# Reading a nanobody interface one edit at a time

The starting design is a nanobody modelled against an NADPH-dependent FMN reductase-like domain-containing protein. Every structure and outcome here comes from computation, and none from experiment.

Target sequence: MKVIGIIGSPRKDGNTTYLMKRVLEVLDNNFETEMIFLKELDINPCEGCHSCVNKGNCIIEDDMQLIFEKLKKSSVILLSSPVYMGGTTSRLRIFMERTWHLRKGQLKNKIASYIVVGRRDLGVAVNEIEEYFSRIKALKLSGIIGYGFEKNDINKDHESLNNVARLSNQILNLYKTKNL

Starting nanobody: QVQLVESGGGLVQAGGSLRLSCAASGRTSSIARMGWFRQAPGKEREFVAAIRRNSGSTYYADSVKGRFTISRDNAKNTVYLQMNSLKPEDTAVYYCAAMEKLTDDYDNLGLYDYWGQGTQVTVSS

In silico complex, binder last:
Amino acid sequence: MKVIGIIGSPRKDGNTTYLMKRVLEVLDNNFETEMIFLKELDINPCEGCHSCVNKGNCIIEDDMQLIFEKLKKSSVILLSSPVYMGGTTSRLRIFMERTWHLRKGQLKNKIASYIVVGRRDLGVAVNEIEEYFSRIKALKLSGIIGYGFEKNDINKDHESLNNVARLSNQILNLYKTKNL
Amino acid sequence: QVQLVESGGGLVQAGGSLRLSCAASGRTSSIARMGWFRQAPGKEREFVAAIRRNSGSTYYADSVKGRFTISRDNAKNTVYLQMNSLKPEDTAVYYCAAMEKLTDDYDNLGLYDYWGQGTQVTVSS
Repeated sequence: MKVIGIIGSPRKDGNTTYLMKRVLEVLDNNFETEMIFLKELDINPCEGCHSCVNKGNCIIEDDMQLIFEKLKKSSVILLSSPVYMGGTTSRLRIFMERTWHLRKGQLKNKIASYIVVGRRDLGVAVNEIEEYFSRIKALKLSGIIGYGFEKNDINKDHESLNNVARLSNQILNLYKTKNL
Repeated sequence: QVQLVESGGGLVQAGGSLRLSCAASGRTSSIARMGWFRQAPGKEREFVAAIRRNSGSTYYADSVKGRFTISRDNAKNTVYLQMNSLKPEDTAVYYCAAMEKLTDDYDNLGLYDYWGQGTQVTVSS
């Protein structure tokens, strides 16, 4: 029973990272949790080569290779990003596109949700992540949207903090229902 | 579980060379990084070199840059440490280590999950 949290933020002490840690702390009582900070990794964008069609895996040898295996072994996938120029970070976009070969059912019916933080107008970033979840055929739960700009601003967003408990409970309940 | 076995240690004169090998066995597909640490008598274990398993990116302690080269052969699940221009201060037990965590914190001893038993390198003046 594994939860993998993917952090698209470049800041380890930023608002999105803070919310992800809070969700994972609650889930750690019932799941093995892992947080992956994409900025720390050697990851490259998809080259569009389509070699994975015949080979069943991406041919680019970088840290995404281990991430593919961790995703396949997970029960719950959480994606997080601040809003940069209206969308997700480029690092999260790279992660999403590099998993194109996993759209064929390898991630089907895994529980998926998101954490998105920005100042205003977060809908484009949320829609990108939700479209990705549909493409991998995940079971989507409504995630957390939070409002914050500077470090620690998220501490003032009581709605987003209340949604930590809501999302965490929904994940646990859906997991139990799936496995009955 | 991953098991690490070092080989290639020994006695060598200053200015000489040695090549250490570390063979990994077991569930090696979970390894993100392999590296070498060393411990001289009475001193703390210190970082020497590391390599990312999949990308092959390498990292070195300042004290060994230009003299030591880490490399890998993923088909054999083996990493190597080529040690050239050896000095008496390189005398230590050399430990192979492996990390499952995906991180850029390559020299943090506490993040390495698996360790070999070590191989002695002695450099005489």

Numbering runs sequentially along each chain, without an antibody scheme. In CDR2, the binder's Arg52 forms salt bridges with target Asp42 and Asp63 and hydrogen-bonds to the backbone of Glu40. Binder Ser55 and Ser57 hydrogen-bond to target Asp42, and binder Asn54 to target Glu61. In CDR3, Leu102 rests against the target's Leu41, Asp63, Leu66 and Lys70, while Thr103 hydrogen-bonds to its Glu40. Like charges meet where binder Arg27 approaches target Lys73 and binder Asp104 touches target Glu40.

All edits are to the binder. Each mutant is made from, and compared with, the current lead, initially this design.

## 1. Is the interaction with the target likely to be reinforced by p.Ser57Pro?

No, it is likely much undermined. Ser57 in CDR2 hydrogen-bonds to target Asp42, and with proline the binder has no reliable placement. Proline lacks a hydroxyl and restricts the backbone, either of which could explain this. The edit is dropped.

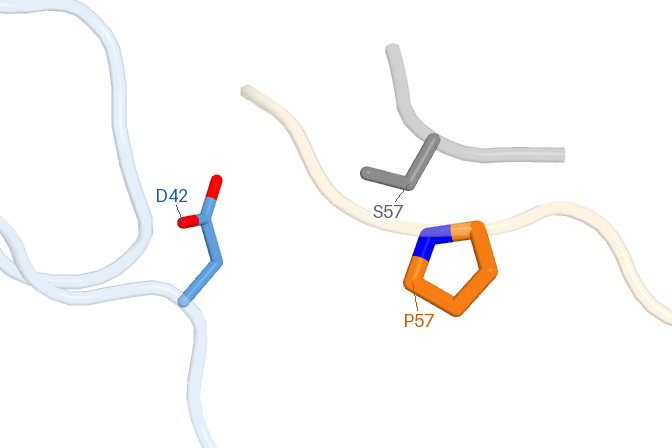
p.Ser57Pro beside target Asp42, with the old side chain gray, the new one orange and target residues blue. Dashes in these pictures mark polar contacts in a single prediction; only those that persist from model to model count as bonds in the text.

## 2. Is predicted binding impaired by p.Asn54Leu?

Not at all; it's enhanced. Asn54 in CDR2 hydrogen-bonds to target Glu61 and touches Asp62. Leucine gives up the bond but contacts both residues and extends to the target's helical Gln65 and Leu66. Covering nonpolar surface seems worth more here than that polar link. This mutant becomes the current lead.

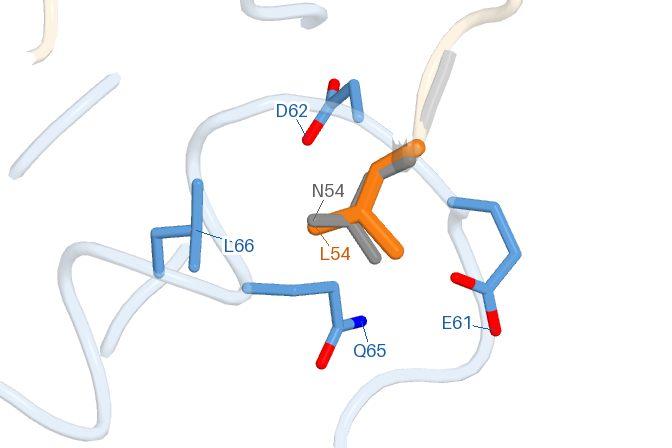
p.Asn54Leu with target Glu61, Asp62, Gln65 and Leu66.

## 3. How does p.Arg52His + p.Leu102Gly change affinity for the target?

It probably lowers it sharply, and no convincing pose emerges. Histidine is shorter than Arg52 and mostly neutral, a poor substitute in salt bridges to target Asp42 and Asp63. Glycine removes the side chain lying against target Leu41 and Leu66. Either loss could be responsible, and neither edit is kept.

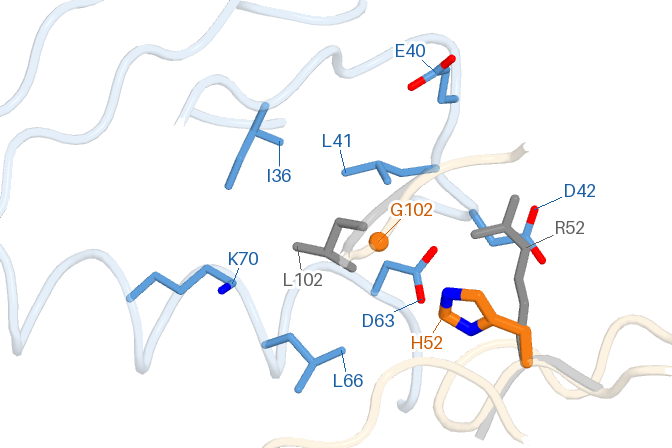
p.Arg52His + p.Leu102Gly, laid onto the earlier design's pose, near target Glu40, Leu41, Asp42, Asp63, Leu66 and Lys70.

## 4. Does p.Ser30Asp + p.Arg52Gln strengthen binding to the target?

No, predicted binding gets far weaker, and the binder's position becomes uncertain. Ser30 in CDR1 only grazes target Leu66, whereas Arg52 pairs with the target's aspartates. Together the edits add a negative charge and remove a positive one, plausibly a poor match for this acidic site. The current lead stays.

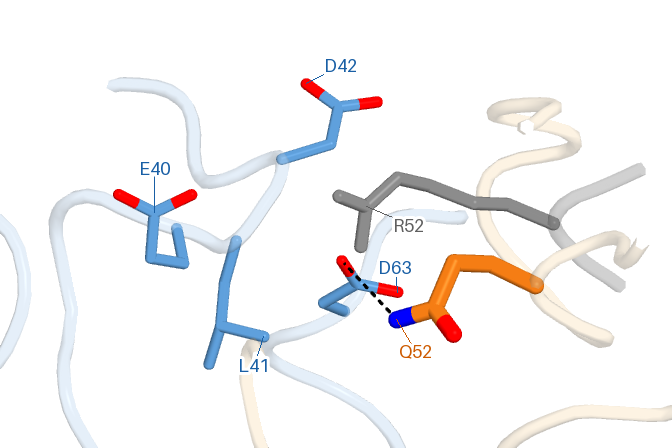
p.Arg52Gln with target Glu40, Leu41, Asp42 and Asp63.

## 5. Would p.Ala32Phe + p.Leu102Met make the binder better?

Probably, yes. Ala32 in CDR1 scarcely reaches target Leu66, but phenylalanine lies against Leu41, Asp63 and Leu66. Methionine keeps the contacts of Leu102 and adds target Ile67, while binder Leu54 loses touch with target Asp62. Fuller coverage of the hydrophobic patch may explain the gain, though the credit cannot be divided. Both edits join the current lead.

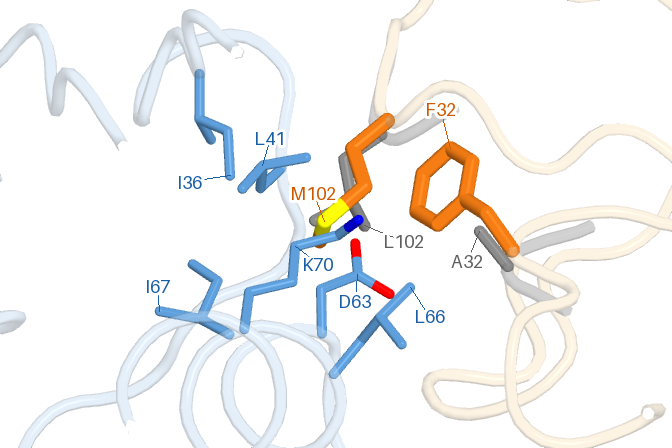
p.Ala32Phe + p.Leu102Met with target Ile36, Leu41, Asp63, Leu66, Ile67 and Lys70.

## 6. Is the interaction likely to be reinforced by p.Arg33Met + p.Leu54Phe?

Yes, it is likely reinforced. Phe54 holds leucine's contacts with target Gln65 and Leu66 and regains Asp62, perhaps because the ring spans more surface. Position 33 in CDR1 makes no lasting target contact as either arginine or methionine, but an indirect contribution cannot be excluded. Both edits are carried forward.

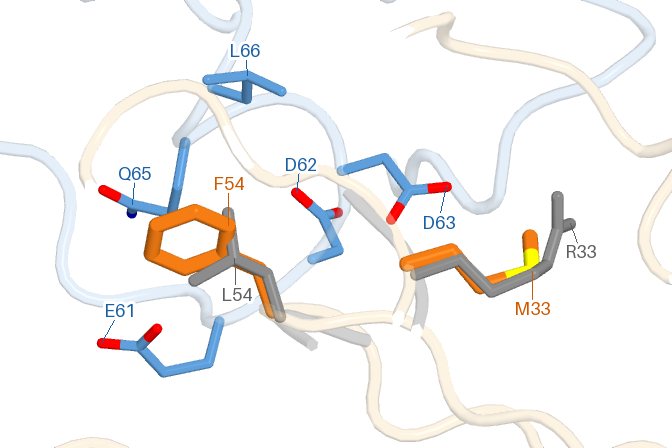
p.Arg33Met + p.Leu54Phe with target Glu61, Asp62, Asp63, Gln65 and Leu66.

## 7. Is predicted binding impaired by p.Ser30Tyr?

No, it's more or less preserved. Serine brushes target Leu66, while tyrosine leans on target Lys73. A ring can lie along a lysine's carbon chain, but this apparently peripheral contact brings no clear benefit. The current lead keeps Ser30.

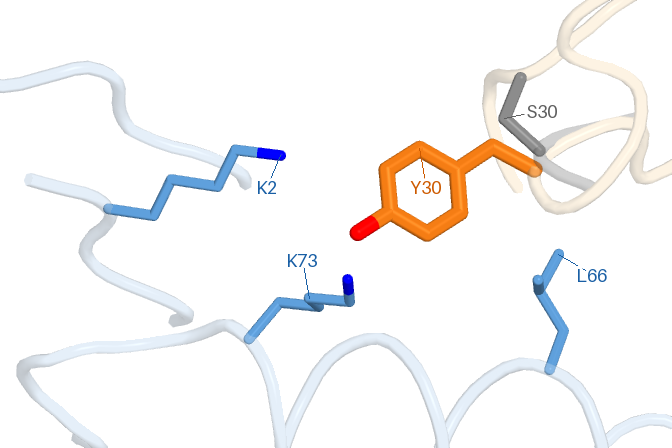
p.Ser30Tyr with target Lys2, Leu66 and Lys73.

## 8. How does p.Met102Phe change affinity for the target?

It probably lowers it a great deal. Phenylalanine still touches target Leu41, Leu66 and Lys70 and picks up Ile36 on a strand, but loses Asp63 and Ile67. Neighboring binder Thr103 also loses its hydrogen bond to target Glu40. The rigid ring seems unable to settle where leucine and methionine fit. Met102 stays.

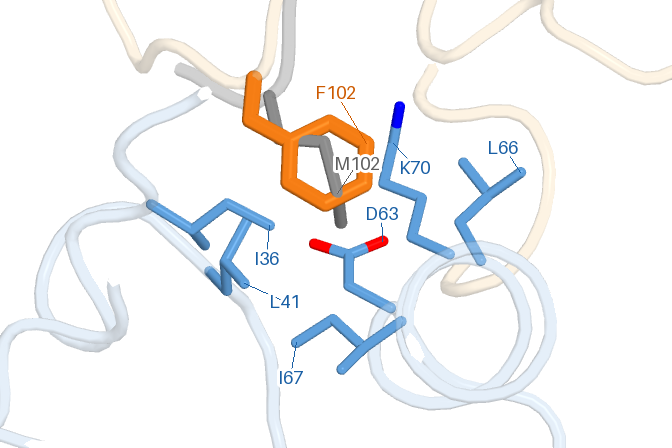
p.Met102Phe with target Ile36, Leu41, Asp63, Leu66, Ile67 and Lys70.

## 9. Does p.Phe32Trp strengthen binding to the target?

No, binding is predicted to get much weaker. Tryptophan touches the same target residues as phenylalanine, Leu41, Asp63 and Leu66, so the contacts do not explain the drop. The larger ring may simply fit less comfortably. Phe32 is retained.

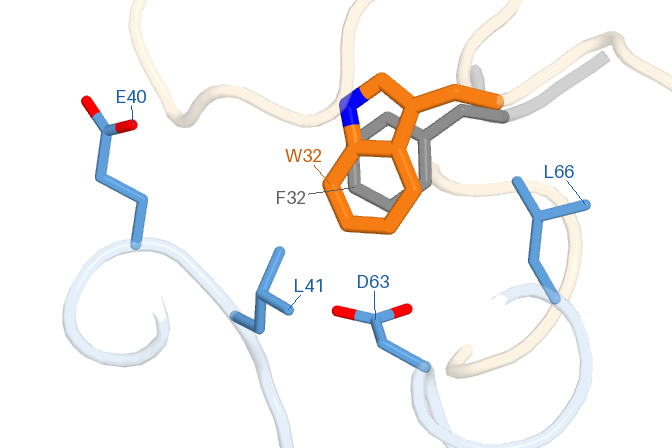
p.Phe32Trp with target Glu40, Leu41, Asp63 and Leu66.

## 10. Would p.Arg52Tyr + p.Met102Arg make the binder better?

Probably not; it looks far worse, with no dependable pose. Tyrosine cannot reproduce the salt bridges of Arg52. Arginine at 102 brings a charge to where methionine meets target Leu41, Leu66 and Ile67, close to positive Lys70. Either mismatch might suffice, and both edits are discarded.

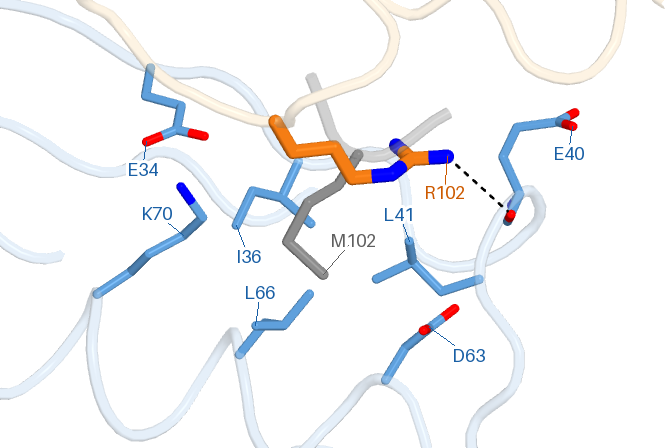
p.Met102Arg with target Glu34, Ile36, Glu40, Leu41, Asp63, Leu66 and Lys70.

## 11. Is the interaction likely to be reinforced by p.Arg52Pro + p.Ser55His?

No, it is likely badly undermined. Proline keeps none of the steady contacts of Arg52. His55 still touches target Asp42 but hydrogen-bonds to Asp63 instead, and binder Ser57 also loses its bond to Asp42. The new bond apparently cannot make up for the dismantled network. The current lead stands.

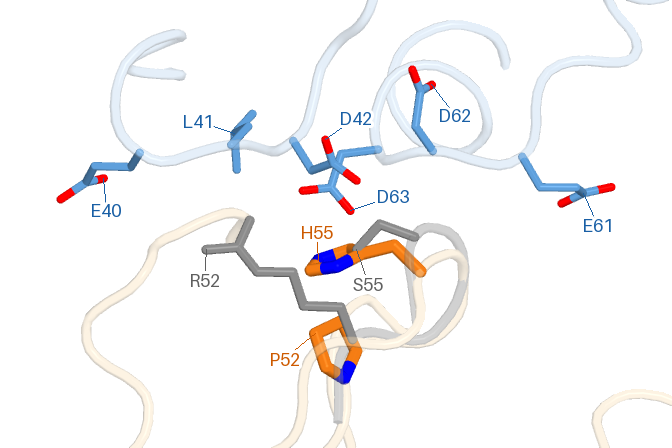
p.Arg52Pro + p.Ser55His with target Glu40, Leu41, Asp42, Glu61, Asp62 and Asp63.

## 12. Is predicted binding impaired by p.Arg52Gln + p.Phe54Tyr?

Yes, severely. Gln52 only skims target Glu40 and Asp63, binder Ser55 and Ser57 lose their bonds to target Asp42, and binder Phe32 leaves target Asp63. Tyr54 adds contacts with target Glu61 and Asp63, while CDR3 gains backbone hydrogen bonds to target Glu34 and Lys70.

These gains seem a poor exchange for the links to Asp42, although tyrosine's own effect is unresolved. Neither edit is kept.

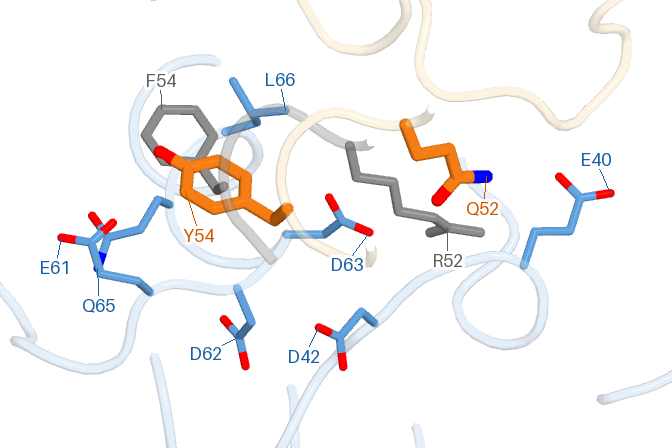
p.Arg52Gln + p.Phe54Tyr with target Glu40, Asp42, Glu61, Asp62, Asp63, Gln65 and Leu66.

## 13. How does p.Ser55Pro change affinity for the target?

It probably lowers it substantially. Proline still touches target Asp42 but loses serine's hydrogen bond to it and the contact with Asp62. Binder Arg52 loses its salt bridge to Asp42, and binder Phe54 trades target Leu66 for Glu61. This suggests Ser55 helps position its CDR2 neighbors. It stays in the current lead.

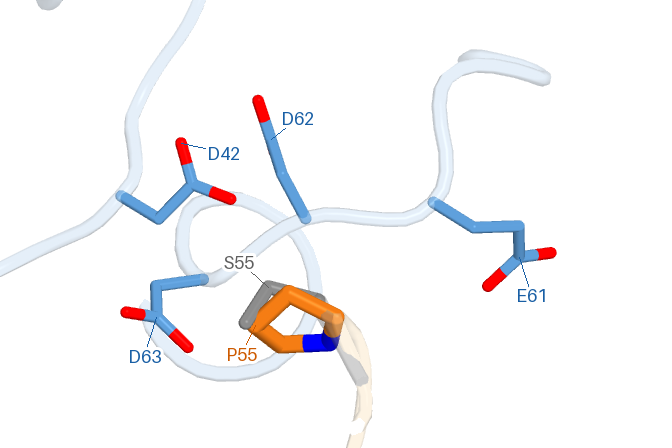
p.Ser55Pro with target Asp42, Glu61, Asp62 and Asp63.

## 14. Does p.Ser29Gly strengthen binding to the target?

No, predicted binding stays about the same. Ser29 in CDR1 lightly touches target Leu66 and Lys73, and glycine keeps only the faint Leu66 contact. The serine side chain seems to contribute little. The edit is not adopted.

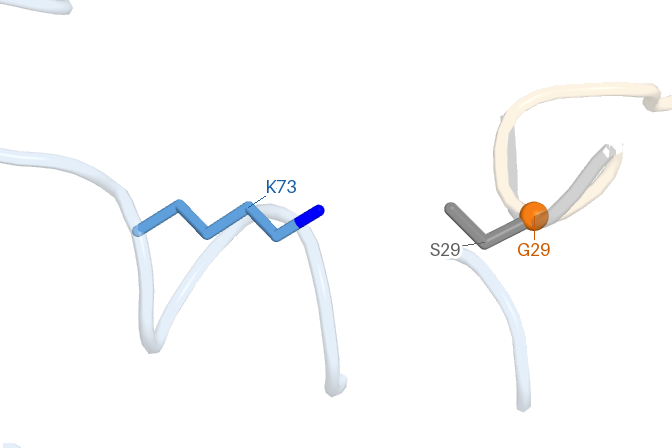
p.Ser29Gly beside target Lys73.

## 15. Would p.Ser57Tyr + p.Met102Gln make the binder better?

Probably not; it looks much worse, and no trustworthy pose is found. Tyrosine puts a bulky ring where Ser57 bonds to target Asp42. Glutamine is about as long as methionine but brings a polar amide to the target's Leu41, Leu66 and Ile67. Their effects cannot be separated, and both are dropped.

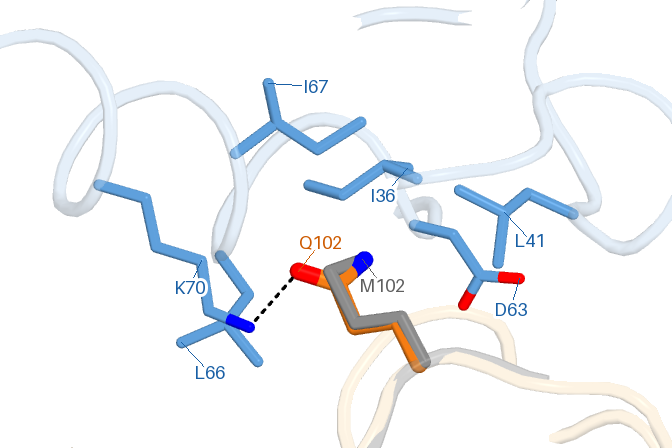
p.Met102Gln with target Ile36, Leu41, Asp63, Leu66, Ile67 and Lys70.

## 16. Is the interaction likely to be reinforced by p.Ser29Tyr + p.Ser55Asn?

No, it is likely greatly undermined. Tyr29 turns a faint contact with target Lys73 into a hydrogen bond. Asn55 touches target Asp42 without serine's bond, and binder Arg52 and Ser57 lose their salt bridge and hydrogen bond to that residue. The resemblance to p.Ser55Pro points toward position 55, without clearing Tyr29. The current lead is unchanged.

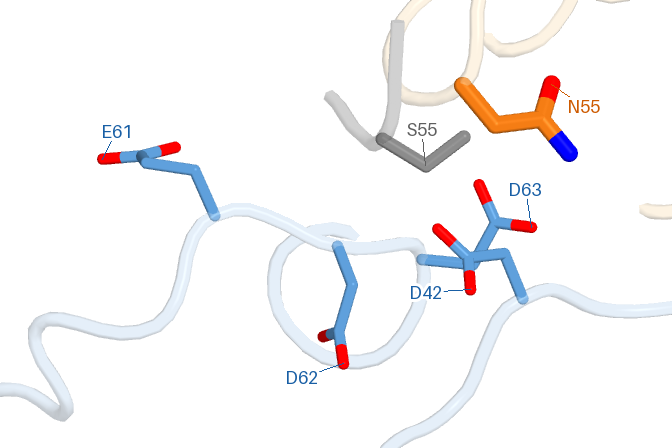
p.Ser55Asn with target Asp42, Glu61, Asp62 and Asp63.

## What does this target want from a binder?

The best design is mutant 6, carrying p.Ala32Phe + p.Arg33Met + p.Asn54Phe + p.Leu102Met relative to the start. It is predicted to bind far better than the starting nanobody, with a confidently modelled interface.

Final nanobody: QVQLVESGGGLVQAGGSLRLSCAASGRTSSIFMMGWFRQAPGKEREFVAAIRRFSGSTYYADSVKGRFTISRDNAKNTVYLQMNSLKPEDTAVYYCAAMEKMTDDYDNLGLYDYWGQGTQVTVSS

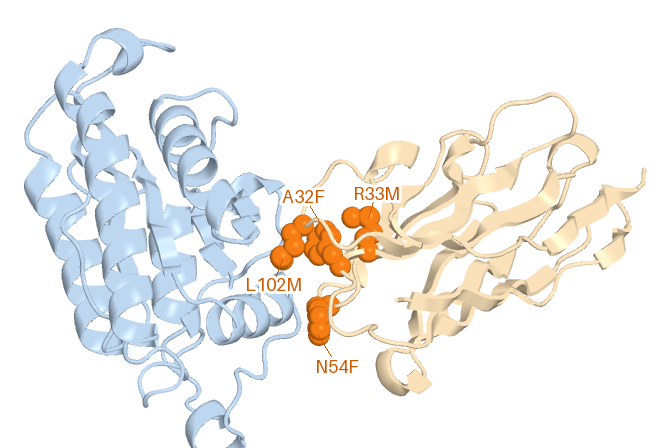
The whole final complex, with the target pale blue, the binder pale orange and side chains that differ from the start as orange spheres.

At the target's acidic patch, the predictions favor binder Arg52 bridging Asp42 and Asp63, with small hydroxyl side chains at 55 and 57 bonding to Asp42. Every mutant that replaces one of these fares far worse, although Arg52 is only ever changed alongside another residue.

Around target Leu41, Leu66 and Ile67, they favor nonpolar side chains of fitting size: phenylalanine at binder positions 32 and 54, and flexible methionine at 102, with Thr103 bonding to target Glu40. Binder positions 29 and 30 offer no gain in the edits tried, and the role of Met33 is unclear.

The predictions argue against proline at 55 or 57, tryptophan at 32 and phenylalanine at 102. Less certainly, because those edits come in pairs, they disfavor glycine or a polar or charged side chain at 102. Above all, they favor designs that add hydrophobic contact without giving up the network around target Asp42.